# Tuning a minibinder against a Ferrimonas ATP-dependent protease

A proline sits in a helix of this target, the rigid ring of its side chain flanked by phenylalanine, glutamate and arginine. It belongs to an ATP-dependent protease from Ferrimonas, and the sequence shown may cover only one domain.

Target: MTEYQALPLFPLPSQVFPGGKMSLRIFEPRYLRMVKESYQSGNGFAICMLDERGNTDANSHILPLATRVEVIDFDQLDDGLLGITVVGLERIEVTNIRTEADGLRIGVVTTLPCWPKCQMRHQQQLVAEQLRRVYQDYQELAQLYPEPQFDDASWVAQRWLEIVPLAGSTKQQLWQFDEPTPTLNLIAEMLQKD

Starting binder: MKTIDELFEEMIKDYPEDVKEFIREQYEIAKKKYEEEGLIFALSEEELEDFVEFLVSADEAVKSGDKELAKKLYKEFFESF

Structure prediction before any mutation:
């Protein structure tokens, strides 16, 4: 089912995928407006991936596959300024990007099906085991997920996409598939090369 | 006709000097971020007023040293009608 609406856009070098959580630093007036309006409306906003080859004036630096998120918590960061925690809700496609007077970008969104919950296969278990080890080494990341889903291939793949040093365009290509196997195969290859 | 900088200074003129110093610092950081992206730092009076109100709350949050109070102040800012 495809829904059609406009959302404010937050283009970032870091990414969150459906079911993922991240903390964001909010200090620019345009993003304060975004958070206020998104929180009050309940519609959320989109976290978008960057294309480093793109032009900010033409909005070509913003890649089309994105995550609709909602604010789930507010916090004070180490420097005392505003932090928010968001959770990824939906995979979306963004088109028709415009920049409003205060610099906030708005795009037309189409909701896409999320990757389905599916069992980790035996040959994929290394990928899940290594993600578990990453979370053991980085407690701040682990505490976002009190019930991590290491047996769900889609969950594992998307958590890996949040941390791997792949170009945004590569993540776009992987995320265009309707299931996690191509992503898991790439992650497995990367882990064997370390 | 007042510039955005003149309107900003007028909005904050009656705050204590330490509060104004914090607010000015954050205002300049925000302007620099817009300039780095090639954007004009253009806010309506209402948007600027909201930004100043946020910065006052942030100053209180920083000075309190109390993370639960800071969280409450930020939540109240975003929930205001």
């Amino acid at each position: 089912m495809t829904e059609y609406q406009a959302l404010p856009l937050f283009p970032l070098p870091s990414q969150v995928f459906p079911g993922g959580k991240m903390s964001l630093r909010i200090f620019e007036p345009r993003y304060l407006r975004m958070v206020k309006e998104s929180y009050q409306s309940g519609n959320g906003f989109a976290i978008c991936m960057l294309d480093e080859r793109g032009n900010t004036d033409a909005n070509s630096h913003i890649l089309p596959l994105a995550t609709r998120v909602e604010v789930i918590d507010f916090d004070q960061l180490d420097d005392g300024l505003l932090g928010i925690t968001v959770v990824g809700l939906e995979r979306i496609e963004v088109t028709n990007i415009r920049t409003e007077a205060d610099g906030l970008r708005i795009g037309v969104v189409t909701t896409l099906p999320c990757w389905p919950k599916c069992q980790m296969r035996h040959q994929q278990q290394l990928v899940a085991e290594q993600l578990r080890r990453v979370y053991q080494d980085y407690q701040e990341l682990a505490q976002l997920y009190p019930e991590p889903q290491f047996d769900d291939a889609s969950w594992v793949a998307q958590r890996w996409l949040e941390i791997v040093p792949l170009a945004g365009s590569t993540k776009q290509q992987l995320w265009q598939f309707d299931e996690p196997t191509p992503t898991l195969n790439l992650i497995a290859e990367m882990l064997q090369k370390d | 006709m007042k510039t955005i900088d003149e309107l900003f200074e007028e909005m904050i003129k009656d705050y204590p000097e330490d509060v104004k110093e914090f607010i000015r610092e954050q205002y300049e950081i925000a302007k620099k971020k817009y300039e780095e992206e090639g954007l004009i730092f253009a806010l309506s009076e209402e948007e600027l007023e909201d930004f100043v109100e946020f910065l006052v709350s942030a100053d209180e949050a920083v000075k309190s040293g109390d993370k639960e109070l800071a969280k409450k102040l930020y939540k109240e800012f975003f929930e205001s009608f």

Every structure and every effect on binding described here is a computational prediction, not a measurement.

The binder is a helical protein of 81 residues. Its helix 2 lies against the target's Phe27, Pro29 and Arg30, helix 3 crosses the target's Leu32 and Leu82, and helix 4 meets the target's Tyr39, Phe74 and Gln76. Each round mutates the working design, the best so far, and is judged against it. Mutations come in pairs, so neither can be credited or blamed alone.

## Round 1: Ala30Leu/Ala61Glu

The predicted effect of Ala30Leu/Ala61Glu on binding is strongly unfavorable. The binder's Ala30 rests against target Pro29, and its Ala61 makes a backbone hydrogen bond with target Gln76. The variant cannot be placed reliably on the target. Either larger side chain may crowd a close approach, but that is an inference.

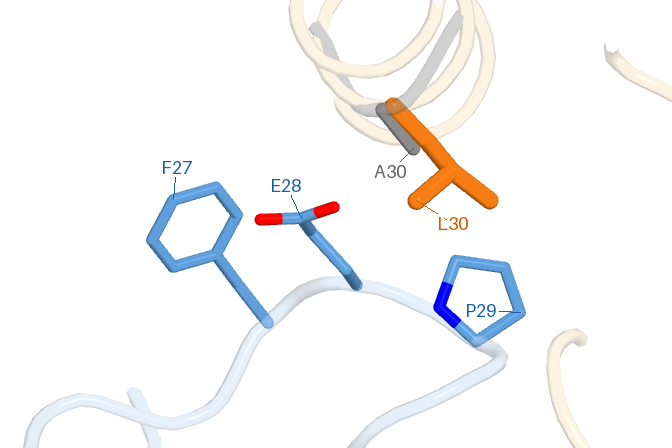
Ala30Leu, overlaid on the earlier pose beside target Phe27, Glu28 and Pro29, with the old side chain gray, the new one orange and target residues blue. Only one of the repeated predictions is pictured each time, with dashes for its possible hydrogen bonds; the discussion ignores those that don't recur across predictions.

## Round 2: Val62Leu/Tyr74Phe

Apply Val62Leu/Tyr74Phe, and predicted binding goes up. The binder's Leu62 keeps valine's contact with target Gly80 and adds a backbone hydrogen bond to target Gln76. Without its hydroxyl, the binder's ring at 74 gives up a hydrogen bond to the target's Gly80 backbone and contact with Leu81, but stays against target Phe74, Gln76 and Leu82 and gains Asp75. A plain ring may settle better in this partly hydrophobic patch. Both mutations enter the working design.

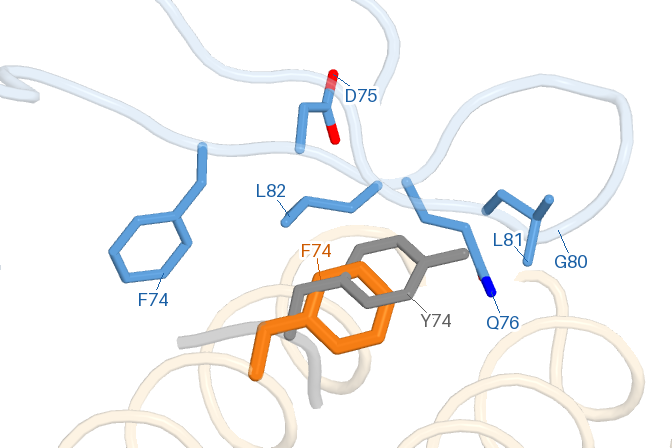
Tyr74Phe among target Phe74, Asp75, Gln76, Gly80, Leu81 and Leu82.

## Round 3: Phe51Ile/Lys67Tyr

The Phe51Ile/Lys67Tyr variant shows a large loss of predicted affinity. The binder's Phe51 covers target Pro29, while its Lys67 only grazes target Asp75 and Gln76. No dependable complex emerges for the variant. Aromatic faces pair well with proline rings, so a branched isoleucine may be a poor substitute.

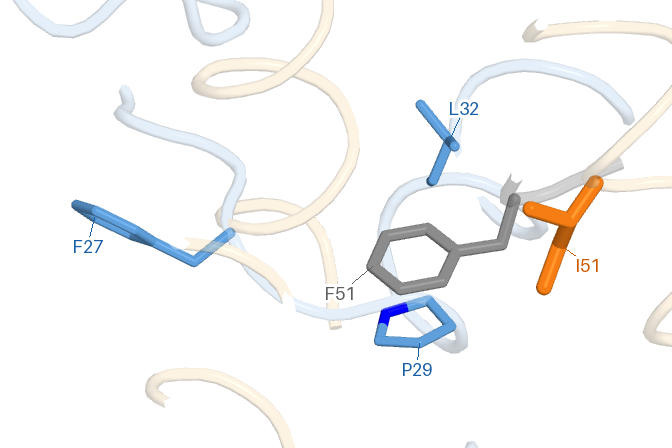
Phe51Ile, overlaid on the earlier pose near target Phe27, Pro29 and Leu32.

## Round 4: Gln26Leu/Phe74Tyr

Gln26Leu/Phe74Tyr is predicted to weaken the interaction greatly. In the working design, Gln26 leans on target Leu81, and the binder's Phe74 sits along the target strand from Phe74 to Gln76. Leucine seems a natural partner for leucine, and tyrosine occupied position 74 at the start. Yet the variant's placement is uncertain, and the earlier contacts do not explain why.

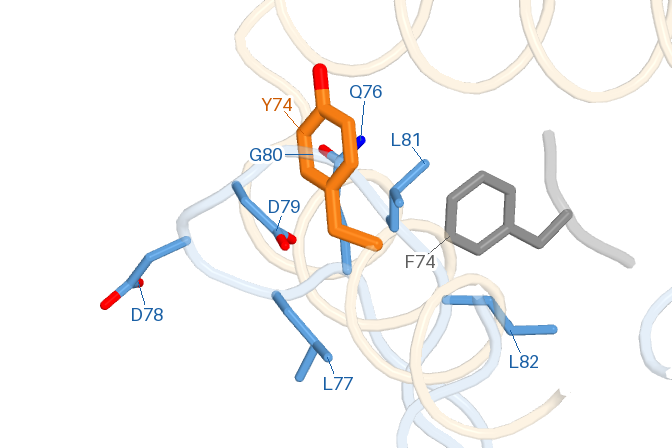
Phe74Tyr, overlaid on the earlier pose beside the target stretch from Gln76 to Leu82.

## Round 5: Ala61His/Glu79Met

For Ala61His/Glu79Met, the computed effect on binding is sharply unfavorable. The binder's Ala61 now only brushes target Gln76, and its Glu79 is similarly distant from target Tyr39 and Gln40. The variant yields no trustworthy arrangement. Light contact need not mean spare room, and histidine may be too bulky at 61.

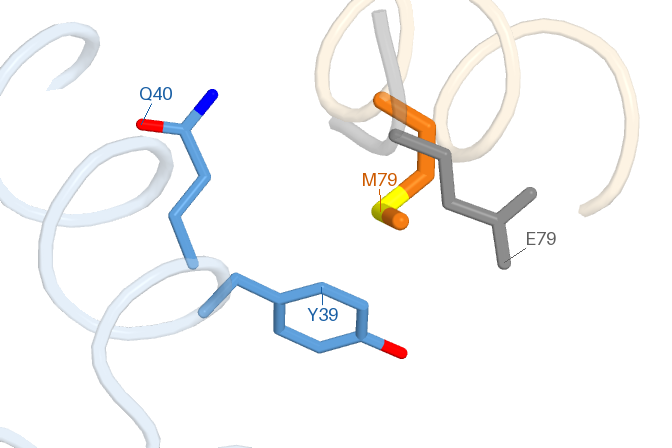
Glu79Met near target Tyr39 and Gln40.

## Round 6: Phe51Tyr/Ala70Val

With Phe51Tyr/Ala70Val, expected binding falls a long way. The binder's Tyr51 keeps target Pro29, reaches Leu32 and hydrogen-bonds to the Phe27 backbone, while its Val70 touches target Gln76 as alanine does. Elsewhere, however, binder Tyr34 leaves target Pro29, binder Glu47 loses its salt bridge to target Arg33, and binder Leu62 loses its bond to target Gln76. Accommodating the extra atoms may cost more than the new bond returns.

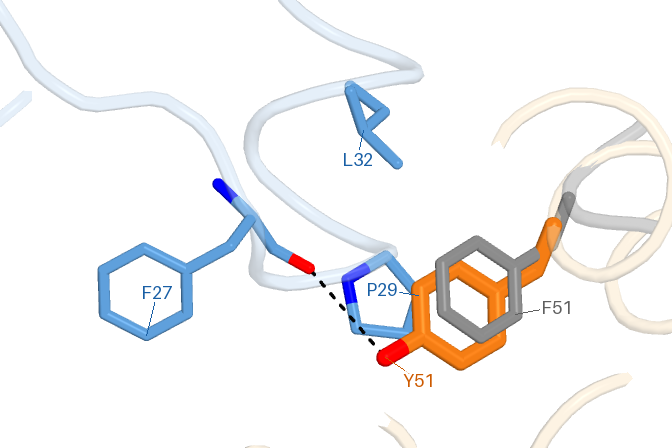
Phe51Tyr beside target Phe27, Pro29 and Leu32.

## Round 7: Phe22Tyr/Phe78Leu

The Phe22Tyr/Phe78Leu variant gains predicted affinity. The binder's Phe22 scarcely reaches target Asp79, whereas tyrosine hydrogen-bonds to that residue's backbone. Binder Leu78 gives up phenylalanine's contacts with target Leu32 and Leu82 but retains Val35, Lys36, Tyr39 and Phe74. The smaller side chain may let its neighbors settle, since the binder's Phe54 and Phe74 both gain contact with target Leu81. Both mutations are carried forward.

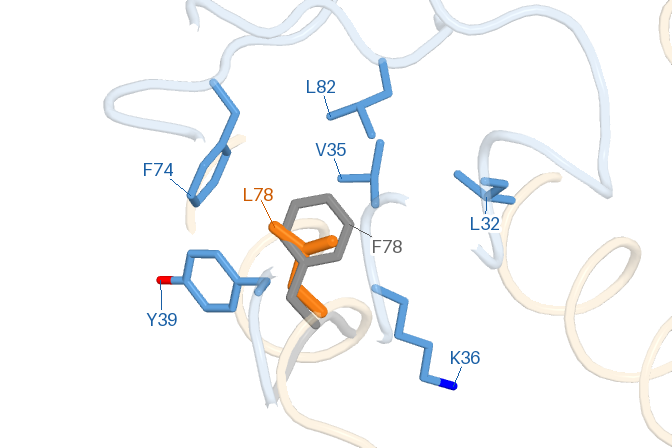
Phe78Leu among target Leu32, Val35, Lys36, Tyr39, Phe74 and Leu82.

## Round 8: Phe51Leu/Ala61Lys

What matters about Phe51Leu/Ala61Lys is that it greatly weakens the modelled interaction. The binder's Phe51 now spans target Pro29 and Leu32, but leucine reaches only the proline. Binder Lys61 lies against target Gln76 and makes a backbone hydrogen bond with it, while binder Ala58 and Leu62 lose theirs. The lysine seems merely to trade contacts, and the leucine covers less hydrophobic surface.

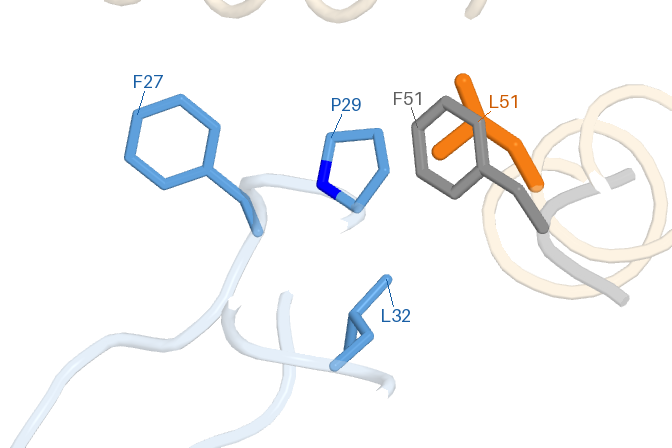
Phe51Leu near target Phe27, Pro29 and Leu32.

## Round 9: Tyr34His/Ser80Val

The predicted effect of Tyr34His/Ser80Val on binding is heavily unfavorable. The binder's Tyr34 lies over target Glu28, Pro29 and Arg30 and hydrogen-bonds to the backbones of Arg30 and Asp102. Its Ser80 hydrogen-bonds with target Lys36 and Gln40. The variant has no well-defined binding position, plausibly because histidine lacks tyrosine's reach and valine lacks serine's hydroxyl.

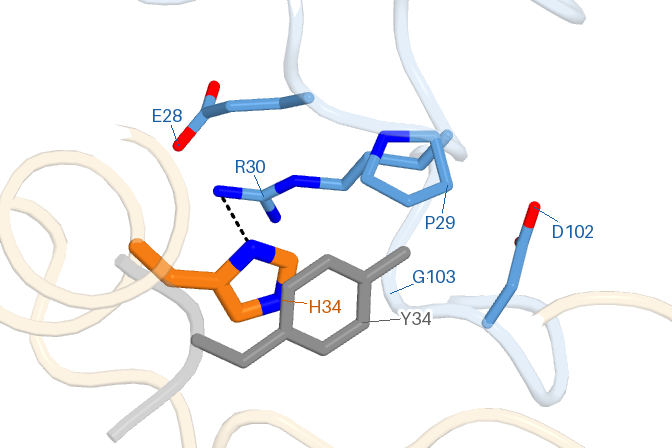
Tyr34His beside target Glu28, Pro29, Arg30 and Asp102.

## Round 10: Asp50Gln/Phe74Tyr

If the binder takes Asp50Gln/Phe74Tyr, predicted binding goes down. Binder Gln50 replaces aspartate's salt bridge to target Lys36 with a neutral hydrogen bond. Binder Tyr74 regains its bond to the target's Gly80 backbone but leaves Leu81, and binder Ala58 and Leu62 lose their bonds to target Gln76. The restored hydroxyl may come at its neighbors' expense, though the lost charge could matter as much.

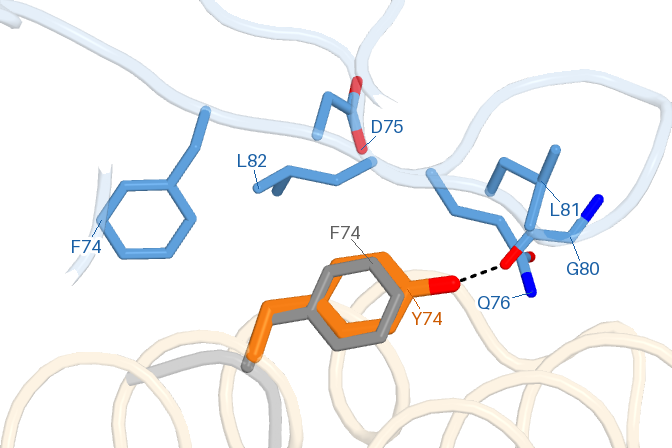
Phe74Tyr among target Phe74, Asp75, Gln76, Gly80, Leu81 and Leu82.

## Round 11: Leu78Asp/Glu79Asp

The Leu78Asp/Glu79Asp variant suffers a steep drop in computed affinity. Where the binder's Leu78 nestles among target Val35, Lys36, Tyr39 and Phe74, aspartate only skims Lys36 and Gln40. Binder Asp79 loses even glutamate's faint contact. The whole binder shifts, and its Tyr22 lets go of target Asp79. A short, charged side chain probably cannot shed its water to fill the largely hydrophobic pocket around position 78.

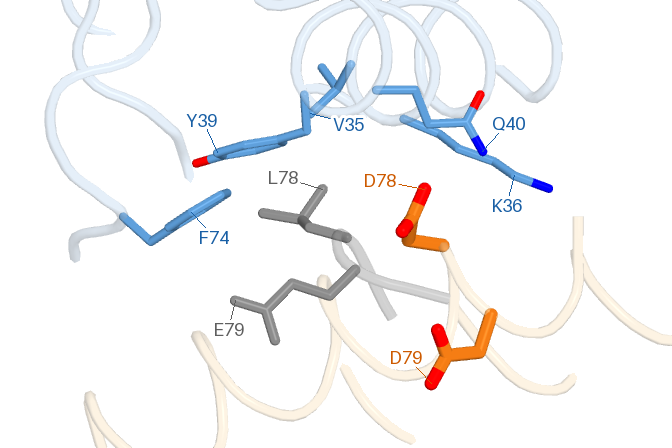
Leu78Asp/Glu79Asp near target Val35, Lys36, Tyr39, Gln40 and Phe74.

## Round 12: Tyr22Ala/Leu39His

Tyr22Ala/Leu39His is expected to weaken the interaction. In a binder loop, Leu39 hardly meets target Arg30, while histidine hydrogen-bonds to both Arg30 and Arg105. Binder Ala22, however, cannot reach target Asp79, and binder Gln26 and Phe54 lose contact with target Leu81. Loosening that edge of the interface may outweigh the new bonds.

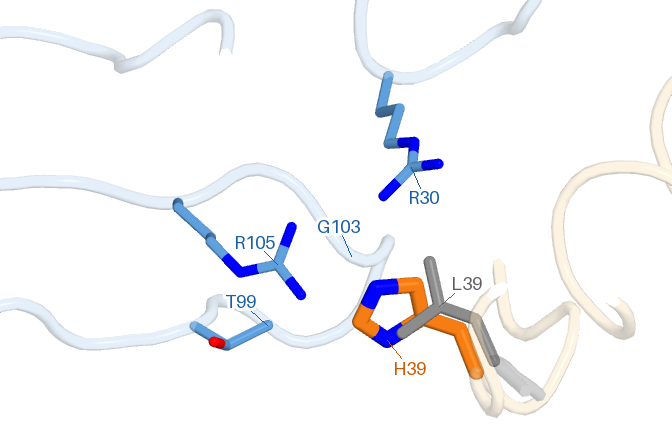
Leu39His beside target Arg30, Gly103 and Arg105.

## Round 13: Ala58Leu/Phe74Tyr

For Ala58Leu/Phe74Tyr, the modelled effect on binding is very unfavorable. The binder's Ala58 makes a backbone hydrogen bond with target Gln76, and its Phe74 touches that same residue. The variant's position on the target is unresolved. Tyrosine at 74 permits a defined complex in round 10, so crowding by leucine, alone or with the hydroxyl, is a reasonable suspicion.

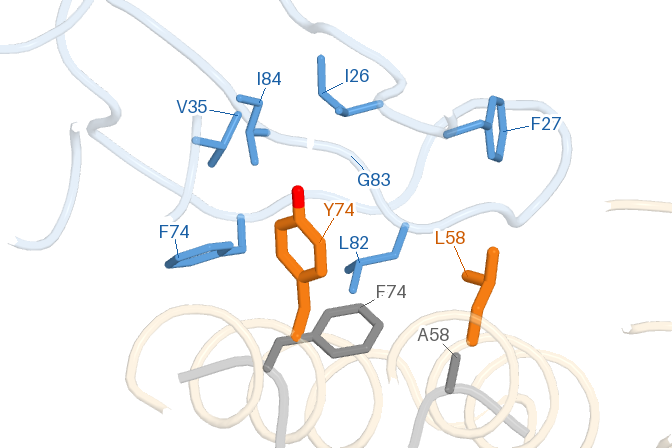
Ala58Leu/Phe74Tyr with target Ile26, Phe27, Val35, Phe74 and Leu82.

## Round 14: Lys71Ile/Leu78Trp

Introduce Lys71Ile/Leu78Trp, and predicted binding drops sharply. Binder Ile71 still touches target Phe74 but forfeits lysine's salt bridges to target Asp73 and Asp75. Binder Trp78 keeps leucine's hydrophobic partners and adds target Leu82, yet loses the backbone hydrogen bond to target Gln40. Binder Ala58 and Leu62 also lose their bonds to target Gln76. Lost charge pairing and an oversized ring are both plausible causes.

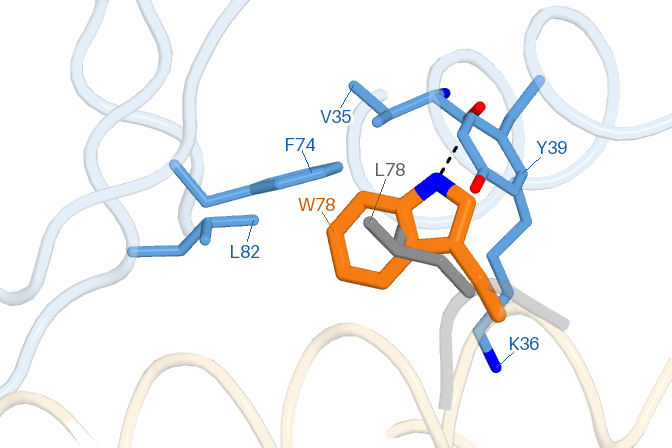
Leu78Trp among target Val35, Lys36, Tyr39, Phe74 and Leu82.

## Round 15: Glu37Ile/Phe77Tyr

The Glu37Ile/Phe77Tyr variant shows a major loss of expected affinity. The binder's Glu37 forms salt bridges with target Arg30 and Arg105, and its Phe77 rests along target Lys36. The variant cannot be positioned with any certainty. Isoleucine offers the arginines no countercharge, which may explain the result, although the added hydroxyl at 77 could contribute.

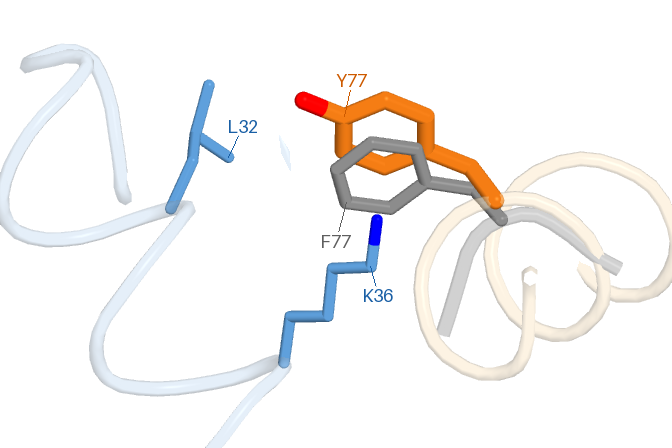
Phe77Tyr near target Leu32 and Lys36.

## Round 16: Leu39Glu/Ala61Gly

Leu39Glu/Ala61Gly is predicted to strengthen the interaction. Where leucine makes only glancing contact, the binder's Glu39 lies against target Arg30 and forms salt bridges with it and Arg105, taking over the latter from binder Glu37. An acid is a natural match for this basic patch. Binder Gly61, like alanine, only grazes target Gln76, while neighboring Leu62 gains contact with target Asp79. Both mutations join the working design.

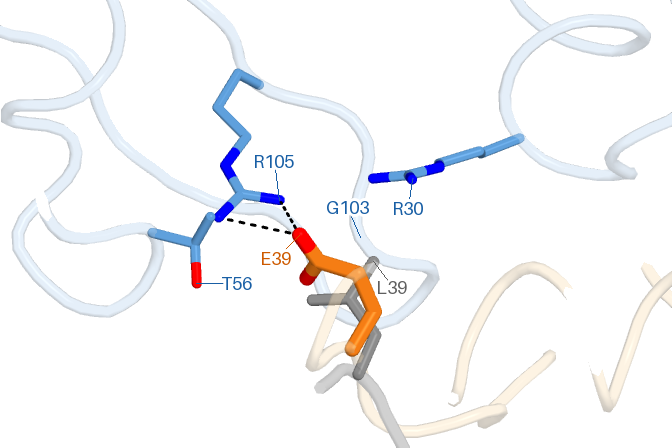
Leu39Glu beside target Arg30, Thr56, Gly103 and Arg105.

## Round 17: Glu47Tyr/Phe74Trp

The computed effect of Glu47Tyr/Phe74Trp on binding is unfavorable. Binder Tyr47 removes a like-charge approach to target Asp102, but exchanges the salt bridge with target Arg33 for a hydrogen bond and close contact. Binder Trp74 hydrogen-bonds to the target's Asp75 backbone yet leaves Gln76, as does binder Leu62's hydrogen bond. The salt bridge may be worth the nearby repulsion, or tryptophan may fit less neatly.

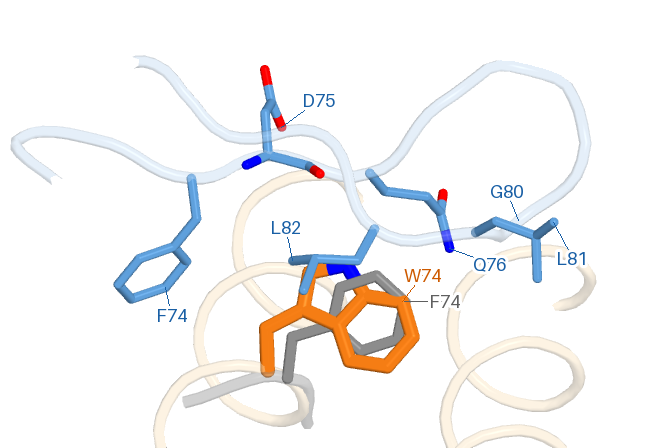
Phe74Trp among target Phe74, Asp75, Gln76, Gly80, Leu81 and Leu82.

## Round 18: Phe77Ser/Glu79His

With Phe77Ser/Glu79His, predicted binding declines steeply. Binder His79 touches and hydrogen-bonds to target Tyr39, which glutamate only brushes, but binder Leu78 loses contact with that tyrosine. Binder Ser77 falls almost out of reach of target Lys36. Losing phenylalanine's cover over the lysine's hydrocarbon stem may loosen this end of helix 4.

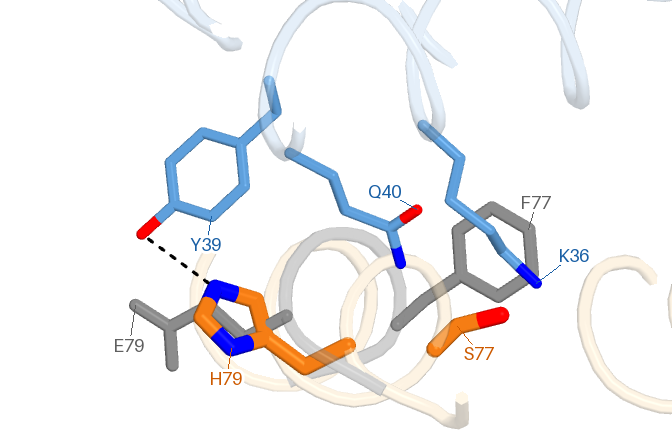
Phe77Ser/Glu79His near target Lys36, Tyr39 and Gln40.

## The resulting design

The best design comes from round 16 and carries Phe22Tyr/Leu39Glu/Ala61Gly/Val62Leu/Tyr74Phe/Phe78Leu. It is predicted to bind far better than the starting design, and its interface is modelled with confidence.

Final binder: MKTIDELFEEMIKDYPEDVKEYIREQYEIAKKKYEEEGEIFALSEEELEDFVEFLVSADEGLKSGDKELAKKLFKEFLESF

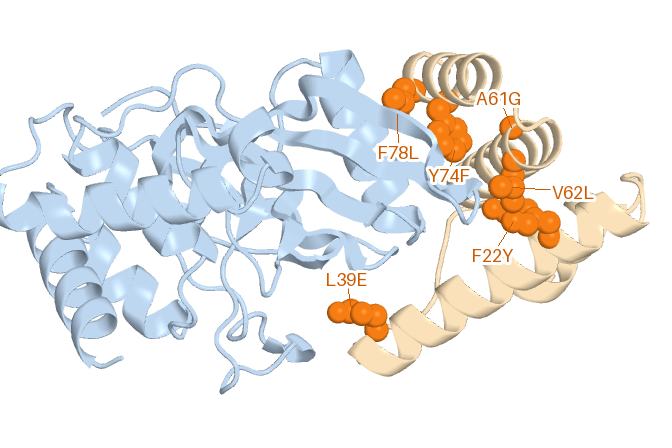
The whole final complex, with the target pale blue, the binder pale orange and side chains that differ from the start as orange spheres.

## What this target wants from a binder

The predictions favor a closely fitted hydrophobic center, though paired mutations leave each individual preference an inference. The binder's Tyr34 and Phe51 cover target Pro29, and its Phe54 meets target Leu32, Leu81 and Leu82. On helix 4, the favored set is phenylalanine at 74 beside the target's own Phe74, phenylalanine at 77 along target Lys36, and leucine at 78 by target Val35 and Tyr39.

Around that center, the predictions favor complementary charges: binder glutamates at 37 and 39 for target Arg30 and Arg105, Glu47 for target Arg33, Asp50 for target Lys36, and Lys71 for target Asp73. Binder Tyr22 and Ser80 supply hydrogen bonds at the edges, and Leu62 lies against target Asp79 and Gly80.

They argue against bulk at binder positions 30, 58 and 61, tyrosine or tryptophan at 74, charge or a very large ring at 78, and replacing Phe51 or the salt-bridging residues. A new hydrogen bond is no guarantee of better predicted binding when established contacts are lost along with it.